# A nanobody meets a Streptococcus suis protein

The starting design is a nanobody that sits side-on against a DUF1642 domain-containing protein from Streptococcus suis, using both its framework and its CDR loops. All structures and binding effects here are computed predictions, not experimental findings.

Target, possibly a single domain: AWLDGYEVEQEQLYTVEIPNNGGTLILACINHAIKLVDGNKHLPGKFTKESIEYAGFDWALKWAKPAEVE

Starting nanobody: QVQLQESGGGLVQAGGSLRLSCAASGRSISRDAAGWFRQAPGKEREFVAAINSRGESLYDADSVKGRFAISRDNAKNTVYLQMNSLKPEDTAVYYCAAFESASSSNPHDGKDYWGQGTQVTVSS

Computed backbone of the complex, before any changes:
């Protein structure tokens, strides 16, 4: 049922995984910041497109894949 | 036609320094992120360092951390890699790449541009 007559669209989240040296580099949240890190050591974080762009990773959006929103 | 041309490679003794340059022609790369990669004989290509369009470092491989520094000069349409304290294991062909910014309406449209590579050989 509607509350207040509004429906708020959820923002789409993405994971970013870049092939590298037999594995991947991924974007993850490390110490409250988006960082590019080794995918063998970290799980990919889920981020909005806007947060990825703000962190300076707009160039990496070509490797972005939609992620499930819970 | 867009071209990236690396220069500054060569033979250097261990402990020495080199500065690689990557000059772009055919388009401005000032809005692109850029990176350096390397490939040693018999090994897969390794991402070495990355820089965003604002000149902020985004990534340094653990193997080069504290020794290499990426930078750029957008007025010269050029990206640099300063390599200090060189070791024999740094011997490789070094490639420059520019990563075209994805459009806001289609994030997968960005193109990658690659140079032909420059050889760096570090002797003991």

Numbering is sequential along each chain, and residues belong to the nanobody unless marked as the target's. Ala33, Leu58 and Phe99 gather around target Trp59, while Tyr59 rests against target Leu25 and Leu36. Asp62 and Asp112 form salt bridges with target Lys41 and Lys62, respectively.

Each candidate is made from the running best and compared with it. Only predicted gains are carried forward.

## CDR3 along the target's helical face

Q: What comes of alanine 34 to valine with proline 107 to serine?

A: The model sees little difference. Ala34 has no stable target contact, and Pro107 leans on target Leu61. The candidate cannot be placed reliably, so its new contacts are unknown.

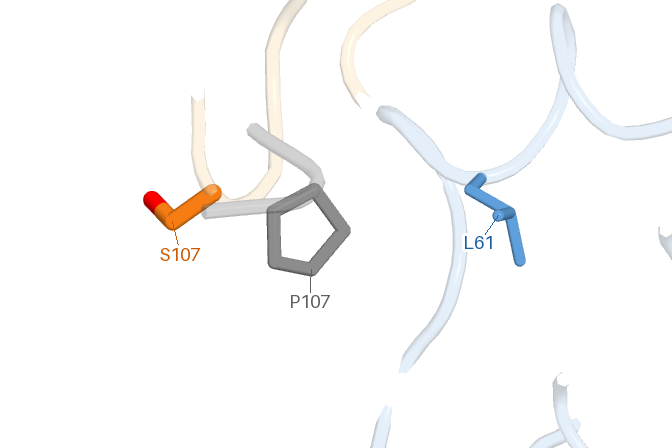
Proline 107 to serine, overlaid on the earlier pose near target Leu61, with the old side chain gray, the new orange and target residues blue. In every panel, a dashed line is a polar contact in that particular model; the text goes by what most predictions agree on, which may be fewer bonds.

Q: How about phenylalanine 99 to glutamate and serine 105 to glutamine?

A: This is a predicted loss. Phe99 lies against target Trp59 and Trp63, whereas Ser105 only grazes target Lys49. The new arrangement is uncertain, but a charge probably suits that aromatic patch poorly.

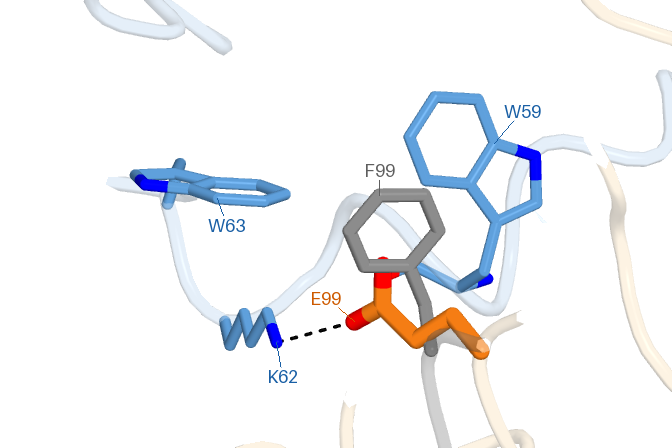
Phenylalanine 99 to glutamate, beside target Trp59, Lys62 and Trp63.

Q: And serine 101 to lysine with serine 104 to proline?

A: The calculation is essentially indifferent. Position 101 trades a hydrogen bond to target Asp58 for simple contact, with no salt bridge. Position 104 stays unengaged.

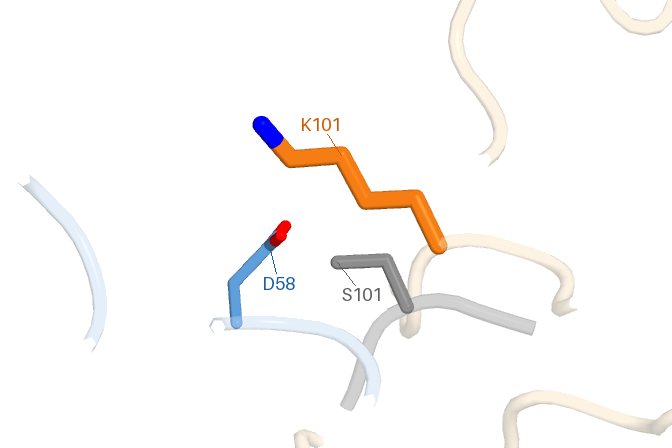
Serine 101 to lysine, beside target Asp58.

Q: What about phenylalanine 99 to leucine and histidine 108 to tryptophan?

A: The candidate is more likely to bind, by the model, and becomes the running best. Leu99 keeps target Trp59 but releases Trp63. Where His108 met target Lys62, Trp108 spreads across target Tyr14, Lys49, Leu61 and Ala64. Framework Phe47 also reaches target Trp59. The larger ring plausibly buries more nonpolar surface, though neither change is tested alone.

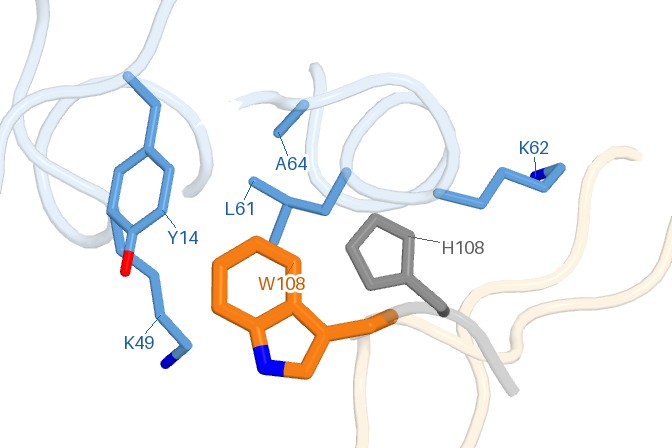
Histidine 108 to tryptophan, among target Tyr14, Lys49, Leu61, Lys62 and Ala64.

Q: What follows from serine 101 to aspartate and aspartate 112 to glutamate?

A: A large predicted loss. Ser101 touches target Asp58, and Asp112 pairs with target Lys62. Although the new geometry is unresolved, Asp101 may repel target Asp58, and the longer Glu112 may fit the salt bridge less well.

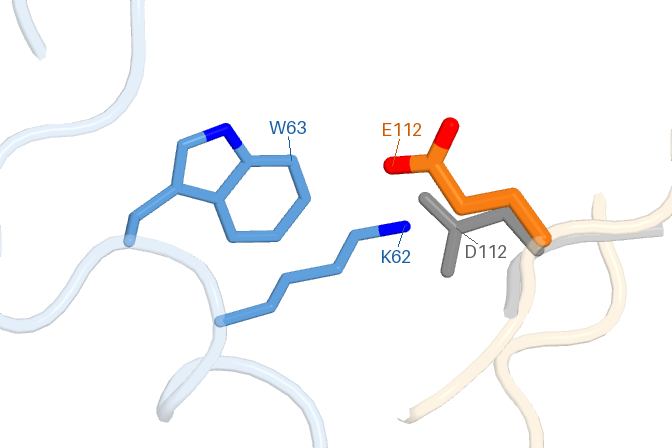
Aspartate 112 to glutamate, near target Lys62 and Trp63.

Q: How does leucine 99 to phenylalanine fare with tryptophan 108 to aspartate?

A: The calculation strongly disfavors the pair and finds no dependable placement. Leu99's contact with target Trp59 may be disturbed, and a small acid seems a poor substitute for the ring covering target Tyr14 and Leu61.

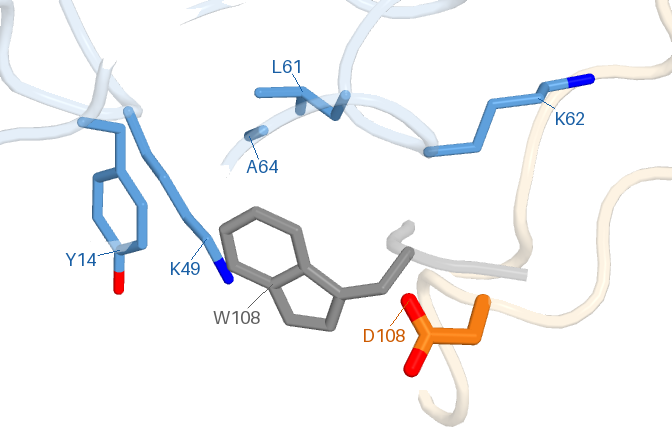
Tryptophan 108 to aspartate, among target Tyr14, Lys49, Leu61 and Ala64.

## CDR2 and CDR3 around target Asp58 and Trp59

Q: What happens with leucine 58 to histidine, tyrosine 59 to phenylalanine, glutamate 100 to tryptophan and tryptophan 108 to methionine?

A: The set is computed to be unfavorable. Beforehand, Leu58 meets target Phe57 and Trp59, Tyr59 and Trp108 cover their patches, and Glu100 is peripheral. Poorer nonpolar packing is a reasonable guess, but the new contacts are unclear.

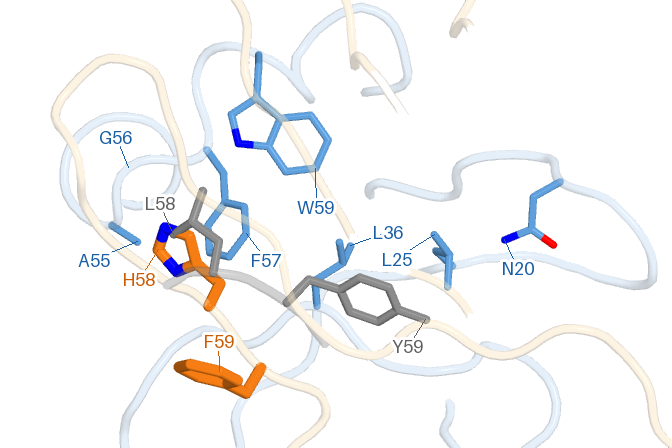
Leucine 58 to histidine and tyrosine 59 to phenylalanine, near target Leu25, Leu36, Phe57 and Trp59.

Q: And serine 53 to tryptophan, arginine 54 to asparagine, glutamate 100 to methionine and serine 101 to arginine?

A: Together they bring a predicted gain and join the running best. Positions 53 and 54 remain unengaged, and position 100 still only brushes target Trp59 and Lys62. Arg101 keeps serine's contact with target Asp58 and adds a salt bridge, a likely contributor that this candidate cannot isolate.

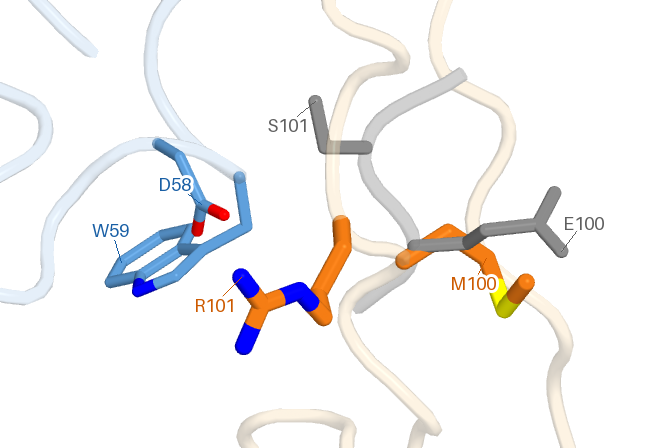
Serine 101 to arginine and glutamate 100 to methionine, near target Asp58 and Trp59.

Q: What do leucine 99 to phenylalanine and arginine 101 to serine do?

A: They leave the nanobody much less likely to bind, by the model. Phe99 touches target Trp59 as leucine does, but Ser101 offers target Asp58 a hydrogen bond in place of the salt bridge. Lost charge pairing may explain part of the drop.

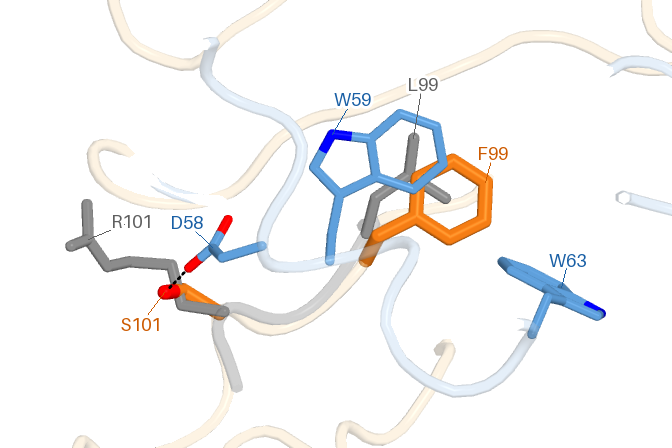
Arginine 101 to serine and leucine 99 to phenylalanine, near target Asp58, Trp59 and Trp63.

Q: How about arginine 101 to glycine with glycine 110 to proline?

A: The pair is disfavored by the calculation. Gly101 merely skims target Asp58 and Trp59, and the missing salt bridge probably matters. Position 110 grazes target Lys62 either way, while Trp108 exchanges target Lys49 for Lys62.

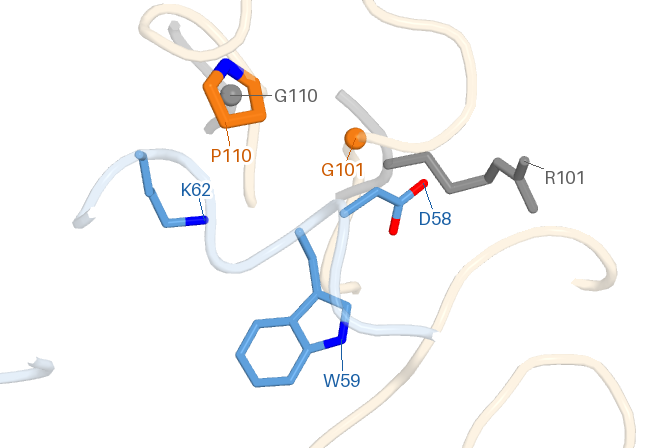
Arginine 101 to glycine and glycine 110 to proline, near target Asp58, Trp59 and Lys62.

## The nonpolar patches and target Lys62

Q: What comes of tyrosine 59 to histidine and aspartate 112 to isoleucine?

A: The predicted loss is large, and the binding geometry is uncertain. Isoleucine cannot reproduce Asp112's salt bridge to target Lys62, and the smaller, more polar histidine may cover target Leu25 and Leu36 less well than tyrosine.

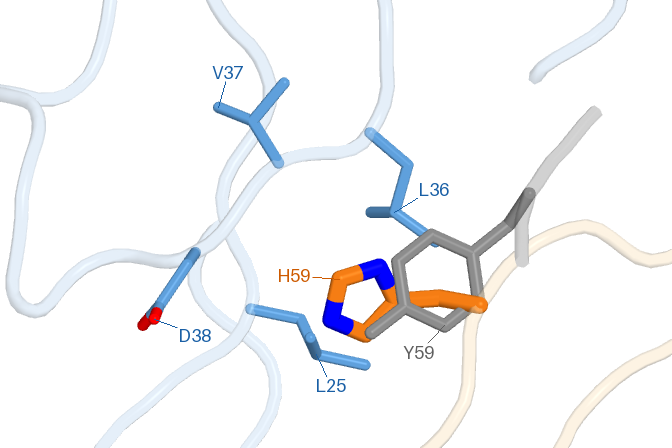
Tyrosine 59 to histidine, near target Leu25, Leu36, Val37 and Asp38.

Q: And leucine 99 to threonine with aspartate 112 to glycine?

A: This is computed to be highly unfavorable. No trustworthy arrangement emerges, but the changes shrink the nonpolar group facing target Trp59 and remove the charge facing target Lys62. Either could hurt.

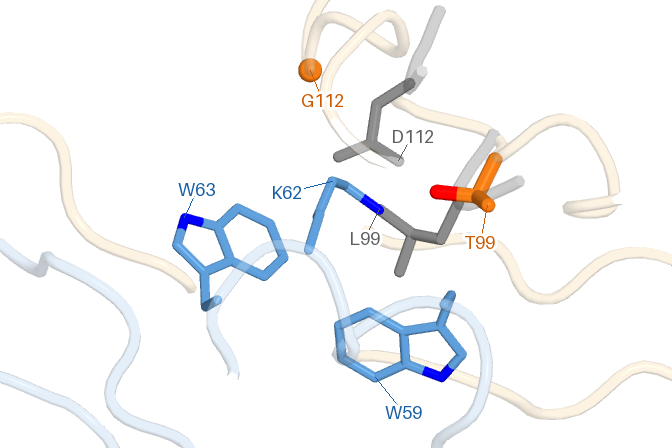
Leucine 99 to threonine and aspartate 112 to glycine, overlaid on the earlier pose near target Trp59, Lys62 and Trp63.

Q: What about leucine 99 to phenylalanine and tryptophan 108 to serine?

A: By the model, binding becomes far less likely. Position 99 retains target Trp59, but Ser108 makes no lasting contact where tryptophan spanned target Tyr14, Lys49, Leu61 and Ala64. Uncovering that patch is the likelier cause.

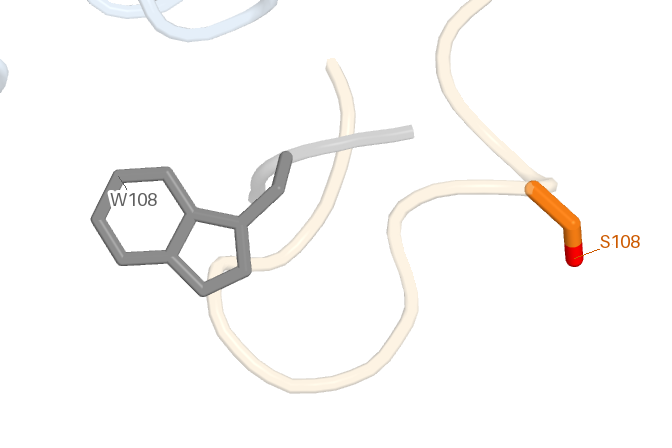
Tryptophan 108 to serine, with the old binder overlaid on the new pose and no target residue close enough to draw.

Q: How do leucine 58 to tryptophan and leucine 99 to valine fare?

A: They are heavily disfavored by the calculation. Both leucines adjoin target Trp59, and Leu58 also meets target Phe57. The replacements cannot be located confidently, but since both are hydrophobic, size and shape may matter here.

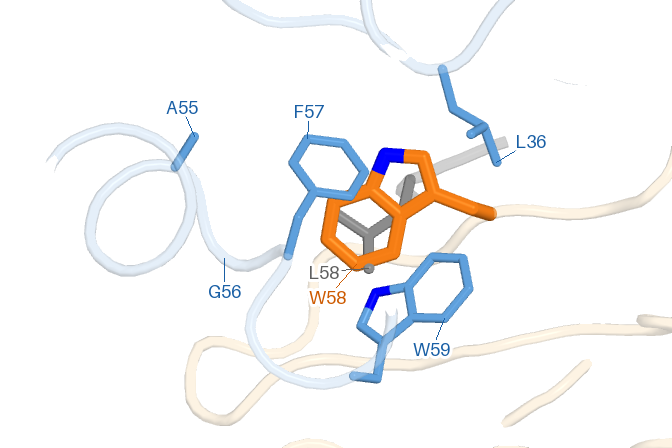
Leucine 58 to tryptophan, near target Leu36, Gly56, Phe57 and Trp59.

Q: What happens with alanine 34 to methionine and serine 57 to isoleucine?

A: The calculation favors this candidate, making it the running best. Neither position holds a stable target contact before or after, so the contacts do not explain the result.

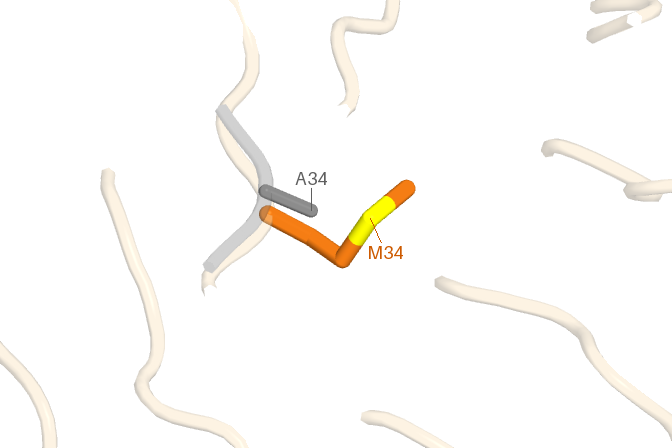
Alanine 34 to methionine, with no target residue close enough to draw.

Q: And tyrosine 59 to phenylalanine, leucine 99 to isoleucine, arginine 101 to lysine and aspartate 112 to serine?

A: A steep predicted loss follows, with no reliable placement. Serine removes the charge paired with target Lys62. The other changes are conservative but could disturb contacts with target Leu25, Leu36, Asp58 and Trp59.

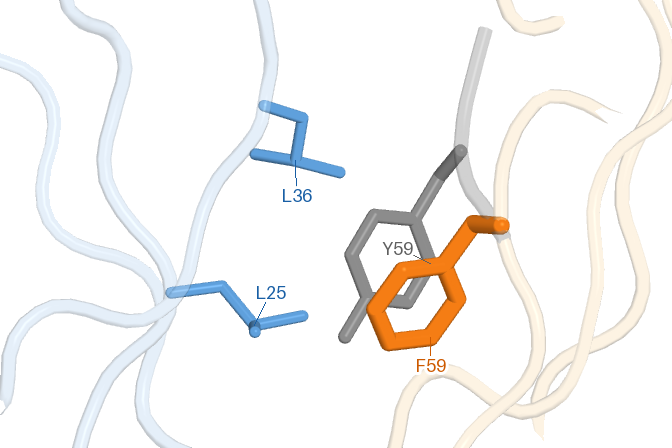
Tyrosine 59 to phenylalanine, beside target Leu25 and Leu36.

## The whole interface

The overall best carries Met34, Trp53, Asn54, Ile57, Leu99, Met100, Arg101 and Trp108. By the model, it is far more likely to bind than the start, although confidence in its interface is moderate.

Final nanobody: QVQLQESGGGLVQAGGSLRLSCAASGRSISRDAMGWFRQAPGKEREFVAAINWNGEILYDADSVKGRFAISRDNAKNTVYLQMNSLKPEDTAVYYCAALMRASSSNPWDGKDYWGQGTQVTVSS

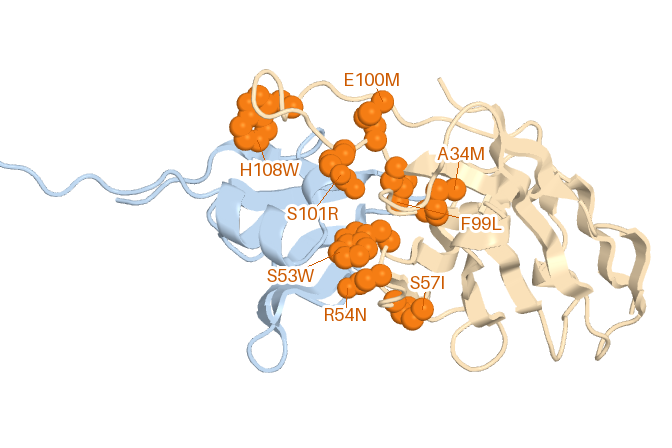
The final complex, with the target pale blue, the nanobody pale orange and side chains that differ from the start as orange spheres.

The predictions favor a nonpolar collar around target Trp59, formed by Ala33, Phe47, Leu58 and Leu99. They also favor a broad aromatic at 108 beside target Tyr14 and Leu61, and tyrosine at 59 against target Leu25 and Leu36. The preferred charges are arginine at 101 facing target Asp58 and aspartate at 112 facing target Lys62. Framework links to target Asn20, Asn21 and Lys41 persist, but their importance is untested.

The calculations argue against acids at 99, 101 or 108, small side chains at 101 or 108, reshaping the leucines at 58 and 99, and replacing Asp112, even with glutamate. Because every candidate combines changes, each of these preferences remains an inference.